Q: The target is an archaeal ATP-cone domain-containing protein: MATNVVKKSGEKEPFEHKKIVDSILTTGAPPDVAAQIADEVEEAVEEEVSTEQIRNMVLQKLGNIKQEWVDSWKEYEKTKGEE

The starting antibody Fv, numbered sequentially along each chain, is: VH: EVQLLESGGGLEQPGGSLRLSCVVSGFTFSKYYMNWVRQAPGKGLEWVAIISSPGNKTYHADSVKGRFTISRDDSKNTLFLQMNNLRAEDTAVYYCTTYGFDDDYKISTFWGQGTLVTVSS VL: DIVMTQSPLSLPVSPGEPASISCRSTQSLVGDDGNFVDWYLQKPGQSPQLLIYLASKRASGVPDRFSGSGSGTYFTLKISRVEAEDFGVYYCVQALEYPLTFGQGTKLEIK

Here is the predicted structure of the unmutated complex.
């Protein structure tokens, strides 16, 4: 059963491992870290998950390794105007 | 097909400067971290610098901080290494490398053939 | 910086025999569930190529005679049956944080 991501608008889209990887890479984390965390998030999510739930899982896992990557993620969100 | 083509190496004197270039094709350059790794003759690999994408986060090895600067021009699919105040210990083959993922989400790396930098008086 | 120390530095092996190379780090390379060590092979006259990532996962096209294991500060690359194309210099590298740091290399050579 495919996992769907529910956006704030209510719109659904398929879960995409690559999008999580690409988001983590923006923090400066090495590709191995991005790969491992994306795999862990994919394994943890149920048939439906919100973008906010995914964000929180990723940030928790990044913070368990290096807080500076969490800080970088949040700074990126501010410059993109992320809602 | 992925290609990474380094250029700009050569012979230089201590205190001199060189600028290395790496032209990339076969993938979306702007989406990838790019690295320089060097190998002195008969020695092992040494990581030199990385530049992230799309940000401008750069990291340099302590041995080159303040002397070398990594940069990229995404409009030209080109990675650069500006090497100032060269020292004999900078003599090495310099590889342009990338770190990414294949279609099956496995980690994949691409390396150029390298360009030789020789620093001698 | 995280220091990676390889052993042995030279490993003579006859084709068909097994080989084992170890790598030790000055600090733990385990995140929550991952082991952030990669292994590379540099064949004579060639650029390095990735063999193993995340300590135990084979890169695309890498034969299953190559396996990686380990956790924490100690990691091992094994070749179950060395083939002629396997000779060269093997490097471990920590993939947890920048600056990335390589071991000194292990030369796998014909006995």
């Amino acid at each position: 059963m495919a996992t769907n991501v529910v956006k704030k608008s209510g719109e659904k889209e398929p879960f995409e491992h690559k999008k999580i990887v690409d988001s983590i890479l923006t923090t400066g984390a090495p590709p191995d870290v991005a790969a491992q965390i994306a795999d862990e998030v994919e394994e943890a999510v149920e048939e439906e998950v919100s973008t906010e739930q995914i964000r929180n899982m990723v940030l928790q896992k990044l913070g368990n390794i290096k807080q500076e990557w969490v800080d970088s993620w949040k700074e990126y969100e501010k410059t993109k105007g992320e809602e | 097909e992925v290609q990474l083509l380094e250029s700009g190496g050569g012979l230089e004197q201590p205190g001199g400067s060189l600028r290395l270039s790496c032209v990339v094709s076969g993938f979306t350059f702007s989406k990838y971290y790019m690295n320089w790794v060097r190998q002195a003759p008969g020695k092992g690999l040494e990581w030199v610098a990385i530049i992230s994408s799309p940000g401008n986060k750069t990291y340099h090895a302590d041995s080159v901080k303040g002397r070398f600067t990594i940069s990229r021009d995404d409009s030209k699919n080109t990675l650069f290494l500006q090497m100032n105040n060269l020292r004999a210990e900078d003599t090495a083959v310099y590889y342009c490398t990338t770190y990414g993922f294949d279609d099956d989400y496995k980690i994949s790396t691409f390396w150029g053939q390298g360009t030789l930098v020789t620093v001698s008086s | 910086d995280i220091v990676m120390t390889q052993s042995p530095l030279s490993l003579p092996v006859s084709p068909g025999e097994p080989a084992s190379i170890s790598c030790r780090s000055t600090q733990s390379l385990v995140g929550d569930d991952g082991n952030f060590v990669d292994w590379y092979l540099q064949k004579p006259g060639q650029s390095p190529q990735l063999l193993i990532y995340l300590a135990s996962k084979r890169a695309s096209g890498v034969p299953d005679r190559f396996s990686g294991s380990g956790s924490g500060t100690y990691f091992t690359l094994k070749i179950s049956r060395v083939e002629a194309e396997d000779f060269g210099v093997y490097y471990c590298v920590q993939a947890l944080e920048y600056p990335l740091t390589f071991g000194q290399g292990t030369k796998l050579e014909i006995k």

A: Every structure and binding outcome here is predicted from modelling, not measured.

Q: The first step swaps VL G34L and E97D. Gly34 grazes target Gln36 and Glu40; Glu97 forms a salt bridge with target Lys66. Is predicted binding weaker or stronger?

A: Much weaker, with no reliable pose. Leucine may crowd the target helix, though either swap could be responsible. The starting design remains the template.

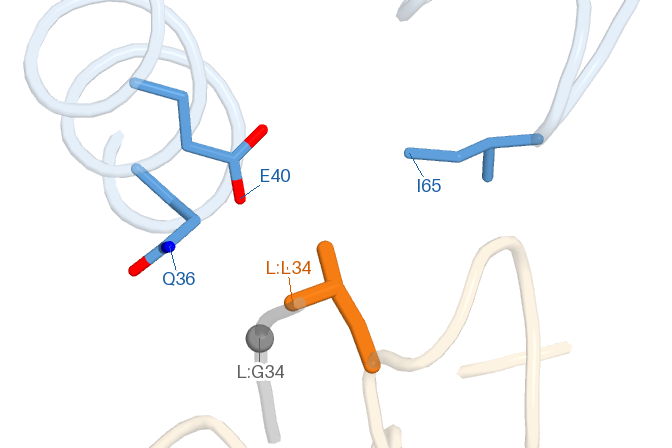
VL G34L (old side chain gray, new orange) near target Gln36, Glu40 and Ile65 (blue). In every panel, a dashed line is a polar contact in that particular model; the description keeps to bonds found in a majority of the models.

Q: VH Tyr105 lies against target His17 and Lys18, and VL Phe36 against target Asp32, Val33, Gln36 and Ile65. What happens to binding with VH Y105F and VL F36T?

A: It likely stays put, and the template stands. Phe105 keeps Lys18, while Thr36 keeps Asp32 and Val33, so the lost contacts seem dispensable.

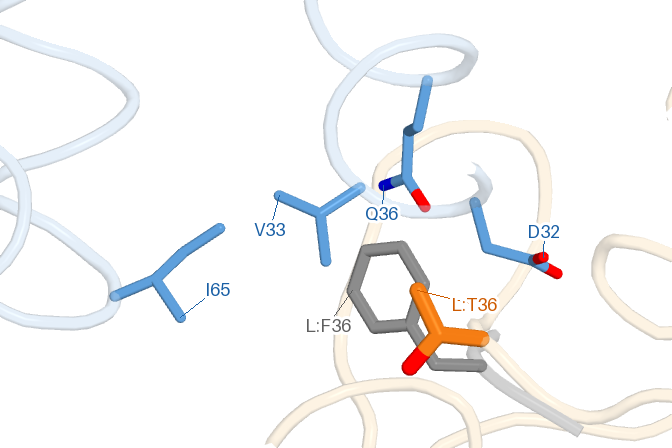
VL F36T with target Asp32, Val33, Gln36 and Ile65.

Q: VL Asp33 sits near the like-charged target Glu40; VL Phe36 and Leu54 both touch target Asp32 and Gln36. True or false: VL D33Y, F36W and L54V would cost binding.

A: True, predicted binding falls sharply, and no convincing pose emerges. The larger rings may not fit.

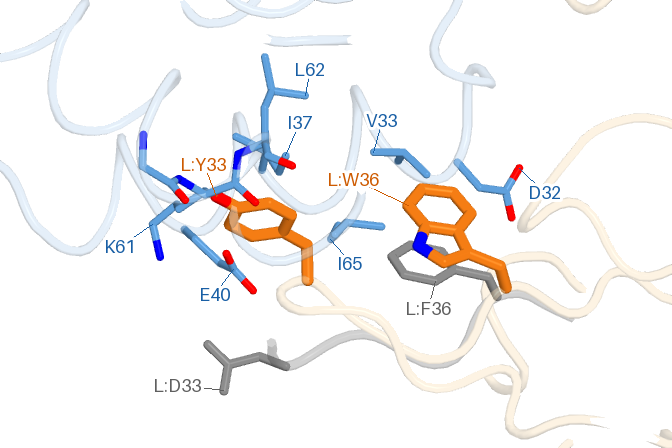
VL F36W and D33Y, overlaid on the template's pose, near target Asp32, Val33, Glu40 and Lys61.

Q: Weaker or stronger with VH Y105H plus VL D33R and L96W? Tyr105 meets target His17 and Lys18, Asp33 neighbours target Glu40, and Leu96 skims target Pro30, Val33, Ile65 and Trp69.

A: Weaker, by prediction. His105 touches His17, Trp96 meets Ile65, and Arg33 reaches Glu40 without forming a salt bridge. VH Tyr33 loses its hydrogen bond to target Ala29's backbone, which may contribute.

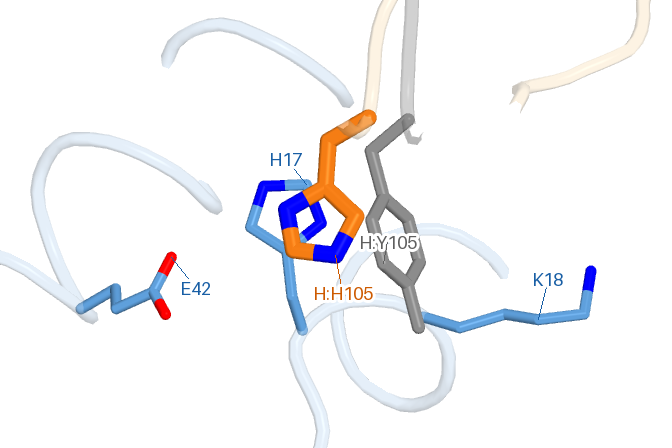
VH Y105H with target His17, Lys18 and Glu42.

Q: What happens with VH Y105N and VL E97D, replacing residues that contact target His17 and Lys18, and target Lys66, respectively?

A: Binding likely goes up, and this becomes the template. Asn105 touches His17, and Asp97 keeps the Lys66 salt bridge. The shorter acid may hold it more snugly, but the contacts don't explain the gain.

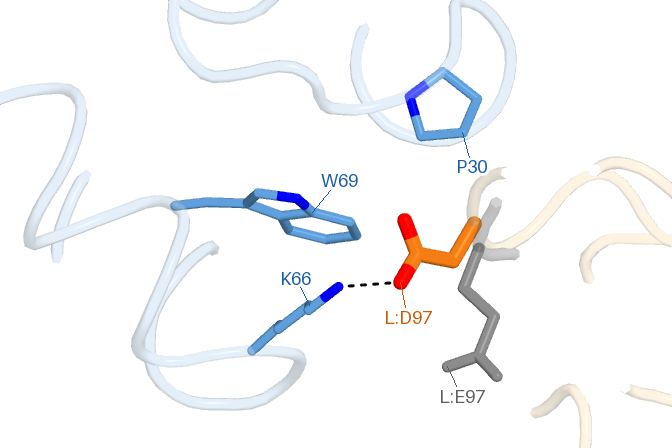
VL E97D with target Pro30, Lys66 and Trp69.

Q: VH Lys57 hydrogen-bonds to target Ser72 and Thr26's backbone; VL Asp97 pairs with target Lys66. True or false: VH K57F with VL D97E would cost binding.

A: True, the model has binding dropping. Glu97 retains the bridge, while Phe57 rests on target Gly28 and cannot make lysine's hydrogen bonds. Either swap may matter.

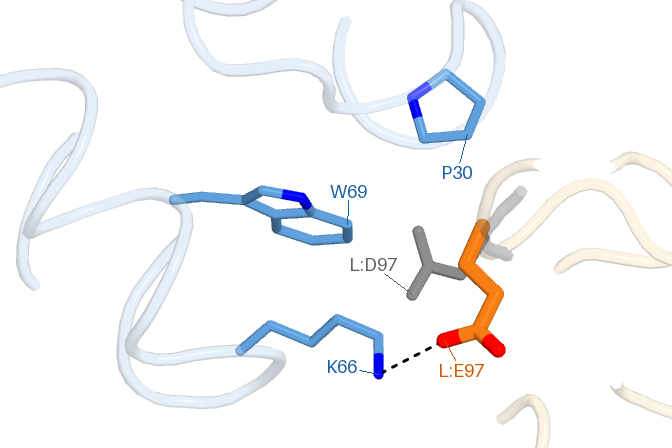
VL D97E with target Pro30, Lys66 and Trp69.

Q: VH Phe101 covers target Val21, Pro31 and Ala35; VL Asp32 and Asp97 bridge to target Lys61 and Lys66. Weaker or stronger with VH F101N plus VL D32L and D97V?

A: Weaker, as modelled. Leu32 meets target Gln36, Ile37, Lys61 and Ile65, and Val97 meets target Trp69, but the salt bridges vanish and Asn101 hardly engages. The new packing apparently cannot compensate.

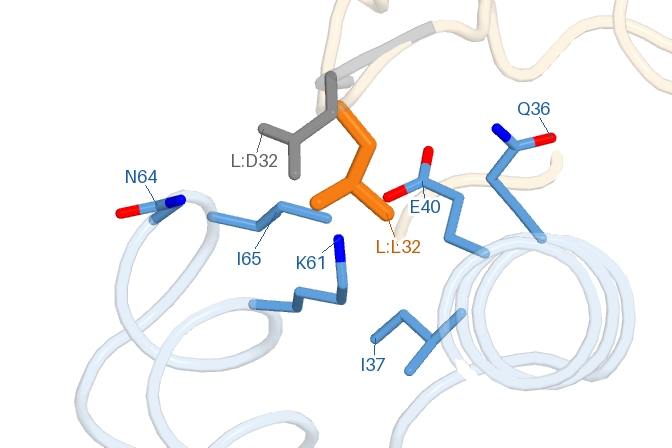
VL D32L with target Gln36, Ile37, Lys61 and Ile65.

Q: VH Tyr33 hydrogen-bonds to target Leu25's backbone, and VL Asp33 sits near target Glu40. What happens with VH Y33H and VL D33S?

A: Binding likely holds level, leaving the template unchanged. His33 bonds to the backbone of target Leu25 and Ala29, and Ser33 to target Gln36 and Glu40. VH Tyr99 loses its bond to target Asp32, perhaps cancelling those gains.

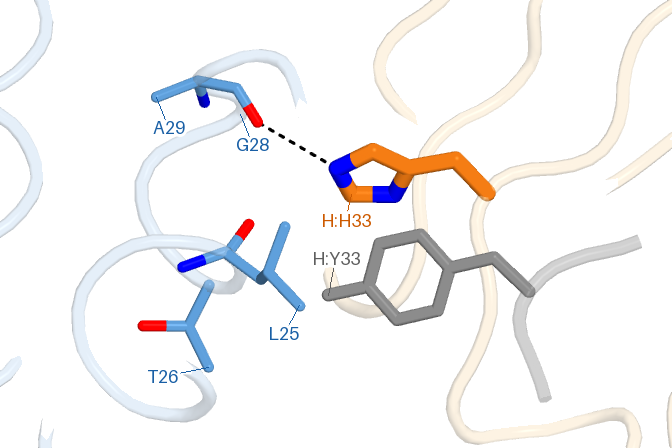
VH Y33H with target Leu25, Thr26, Gly28 and Ala29.

Q: VL Gly34 brushes target Gln36, and VL Leu96 lightly touches target Pro30, Val33, Ile65 and Trp69. True or false: VL G34Y with L96H would cost binding.

A: True, the predicted loss is large, with no dependable pose. A light contact may mean little spare room.

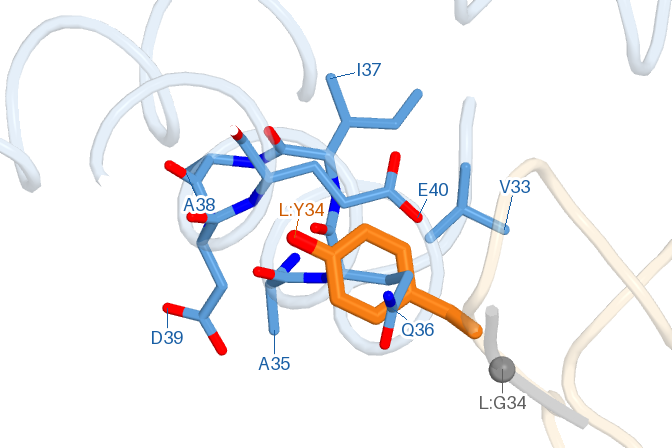
VL G34Y, overlaid on the template's pose, near target Gln36, Asp39 and Glu40.

Q: Weaker or stronger with VL D97W and L100V? Asp97 pairs with target Lys66; Leu100 has no lasting contact.

A: Far weaker in the prediction, which settles on no pose. Tryptophan cannot form the salt bridge, a plausible cause.

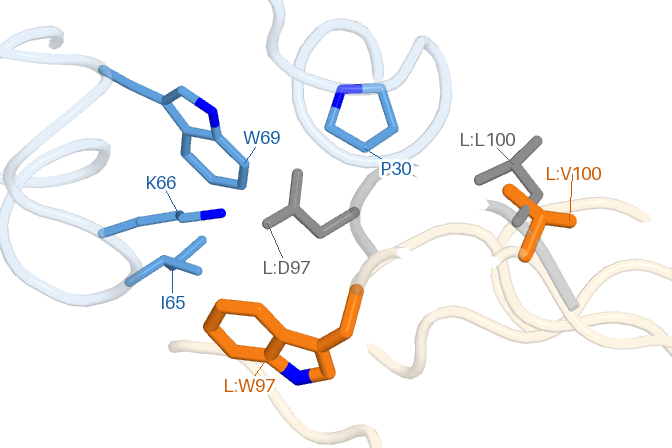
VL D97W and L100V near target Pro30, Ile65, Lys66 and Trp69.

Q: VH Tyr99 rests on target Pro31 and hydrogen-bonds to target Asp32; VL Leu96 skims the patch around target Ile65. What happens with VH Y99L and VL L96Y?

A: Binding likely plummets, and the pose is uncertain. Leucine lacks the bonding hydroxyl, and a ring at VL 96 may fit poorly.

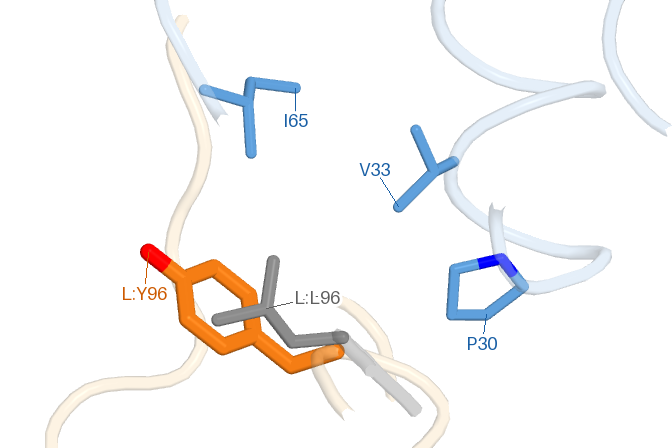
VL L96Y near target Pro30, Val33 and Ile65.

Q: VL Phe36 touches target Asp32, Val33 and Gln36; VL Asp97 pairs with target Lys66. True or false: VL F36N with D97F would cost binding.

A: True, heavily so in the model, with no trustworthy pose. Since a design with VL Thr36 held up, suspicion leans toward losing the acid.

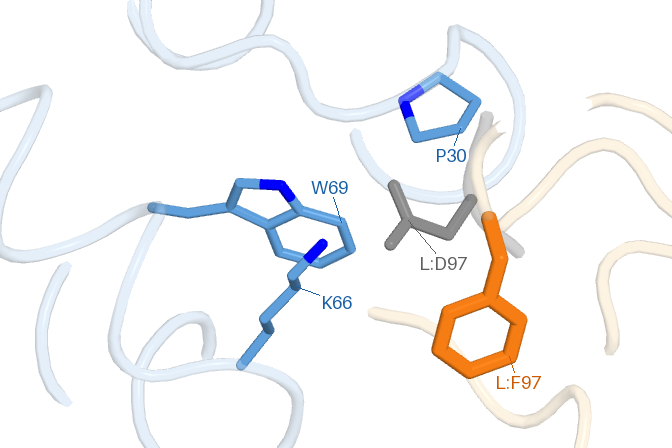
VL D97F, overlaid on the template's pose, near target Pro30, Lys66 and Trp69.

Q: Weaker or stronger with VL Y53L and Y98P? Framework Tyr53 grazes target Asp32, and Tyr98 lies on target Pro30.

A: Much weaker, computationally. Both replacements keep those contacts, but VH Tyr33 loses target Leu25 and VH Asn105 loses target His17. Proline may reshape its loop and shift the binder.

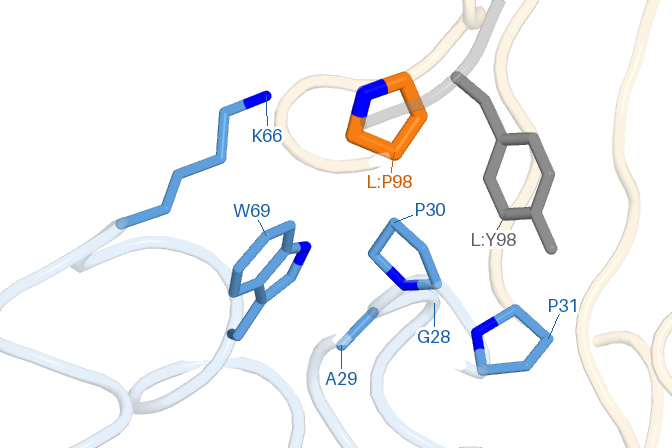
VL Y98P with target Gly28, Pro30, Lys66 and Trp69.

Q: VL Phe36 touches target Asp32, Val33 and Gln36; VL Asp38 lies near that same target acid. What happens with VL F36M and D38W?

A: Binding likely drops steeply, without a credible pose. Tryptophan removes a like charge but may be too bulky here.

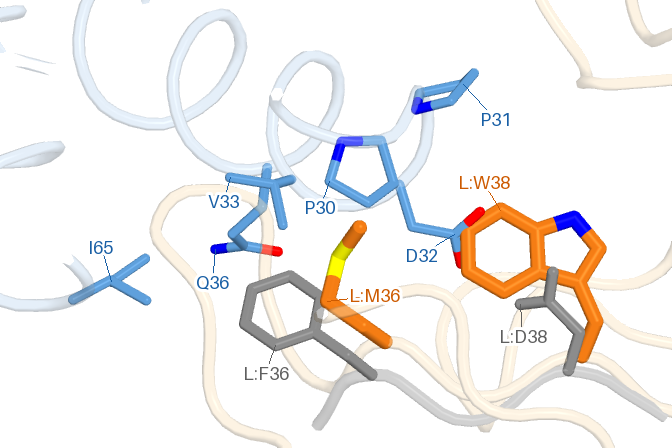
VL F36M and D38W, overlaid on the template's pose, near target Pro31, Asp32, Val33 and Gln36.

Q: VH Tyr59 grazes target Thr27 and Gly28; VL Gly34 and Tyr53 graze target Gln36 and Asp32, respectively. True or false: VH Y59R with VL G34A and Y53F would cost binding.

A: True, predicted binding declines. Ala34 presses on Gln36, Arg59 only brushes Gly28, and Phe53 loses touch. VH Lys57 and Tyr99 drop their bonds to target Ser72 and Asp32, suggesting a disturbed fit.

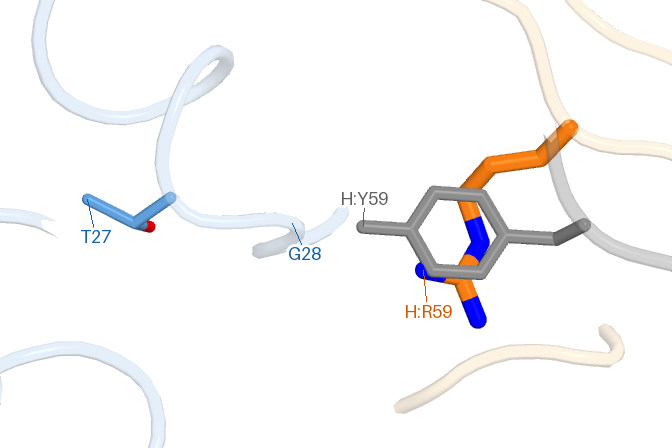
VH Y59R with target Thr27 and Gly28.

Q: Weaker or stronger with VH G55L and D104S plus VL G31I? None of the old residues has a lasting target contact.

A: Much stronger, by prediction, making this the template. Leu55 reaches target Thr26 and Tyr76, Ile31 nestles against target Asn64 and Ile65, and Ser104 stays clear. VH Tyr59 also gains a hydrogen bond to target Glu68 and contact with target Trp69. Burying more nonpolar surface probably helps.

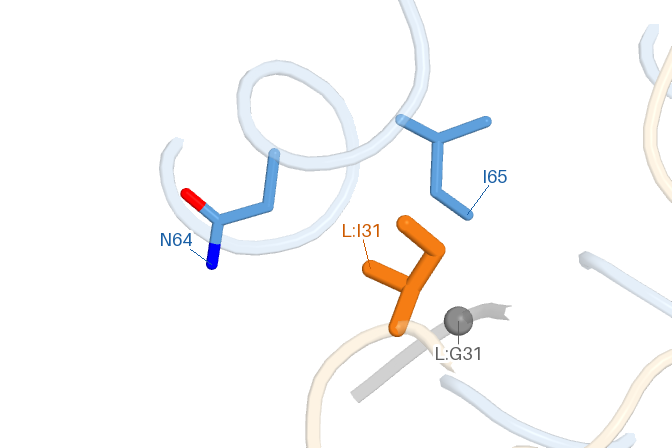
VL G31I with target Asn64 and Ile65.

Q: VH Leu55 lies on target Thr26 and Tyr76, and VL Phe36 on target Asp32, Val33 and Gln36. What happens with VH L55G and VL F36Y?

A: Binding likely changes little, so the template stays. Tyr36 keeps the same partners, while Gly55 has none. Leu55 therefore seems dispensable, unless the tyrosine compensates.

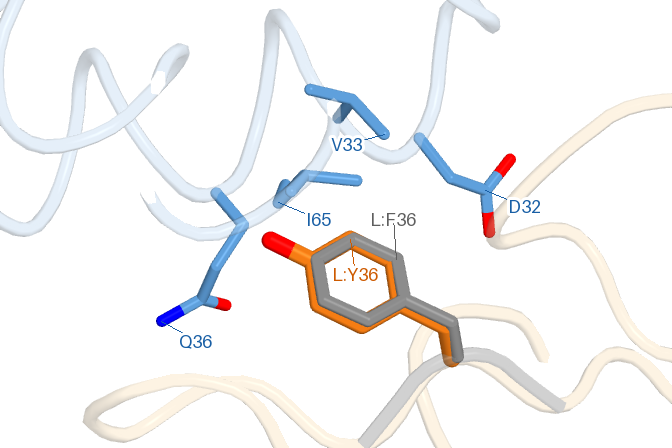
VL F36Y with target Asp32, Val33, Gln36 and Ile65.

Q: VL Ile31 touches target Asn64 and Ile65; VL Ala95, target Asp32; and VL Tyr98, target Gly28, Pro30 and Trp69. True or false: VL I31G, A95M and Y98W would cost binding.

A: True, modelled binding falls. Gly31 scarcely reaches Ile65, Met95 adds target Pro31, and Trp98 loses Trp69. VH Tyr33 also loses its bonds to the target backbone. This fits a useful role for Ile31 without isolating it.

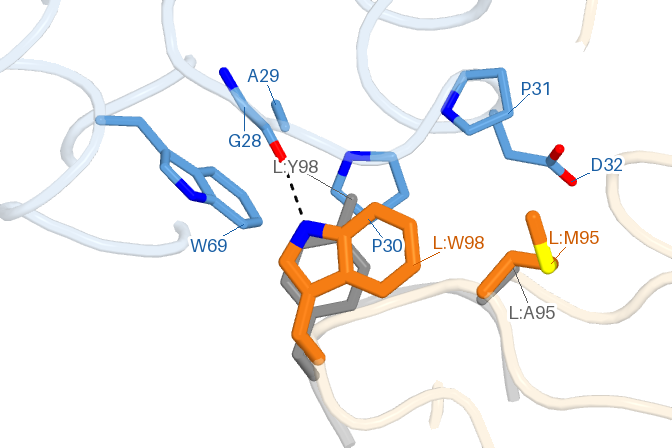
VL Y98W and A95M with target Gly28, Pro30, Pro31, Asp32 and Trp69.

Q: Which design is best overall?

A: The one carrying VH G55L, D104S and Y105N with VL G31I and E97D, predicted to bind far better than the start: VH: EVQLLESGGGLEQPGGSLRLSCVVSGFTFSKYYMNWVRQAPGKGLEWVAIISSPLNKTYHADSVKGRFTISRDDSKNTLFLQMNNLRAEDTAVYYCTTYGFDDSNKISTFWGQGTLVTVSS VL: DIVMTQSPLSLPVSPGEPASISCRSTQSLVIDDGNFVDWYLQKPGQSPQLLIYLASKRASGVPDRFSGSGSGTYFTLKISRVEAEDFGVYYCVQALDYPLTFGQGTKLEIK

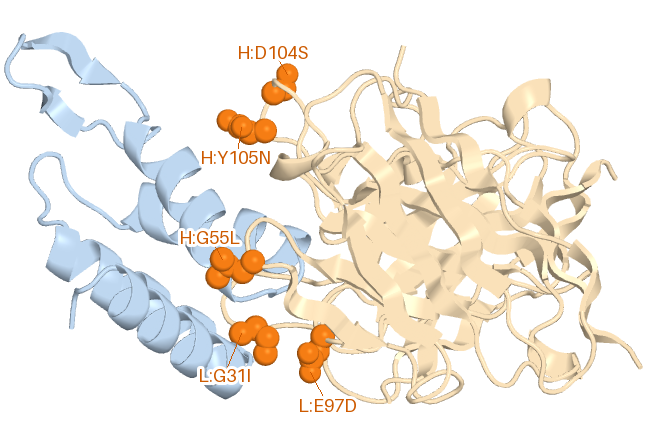
The final complex, target pale blue and binder pale orange, with side chains that differ from the start as orange spheres.

Q: What does this target want from a binder?

A: The predictions favor rings around the target's Gly28–Pro31 loop and the neighbouring helices: VH Tyr33, Tyr99 and Phe101, and VL Tyr98, with histidine apparently acceptable at VH 33. They favor acids at VL 32 and 97 facing target Lys61 and Lys66, and hydrogen bonders at VH 57 and 59 facing target Ser72 and Glu68. Branched nonpolar VL Ile31 suits the surface at target Ile65, while VH 55 and VL 36 look more forgiving.

Designs fare worse with side chains added at VL Gly34, rings at VL 38 or 96, nonpolar residues at VL 97, or proline at VL 98. Every swap comes with others, so these preferences remain inferences.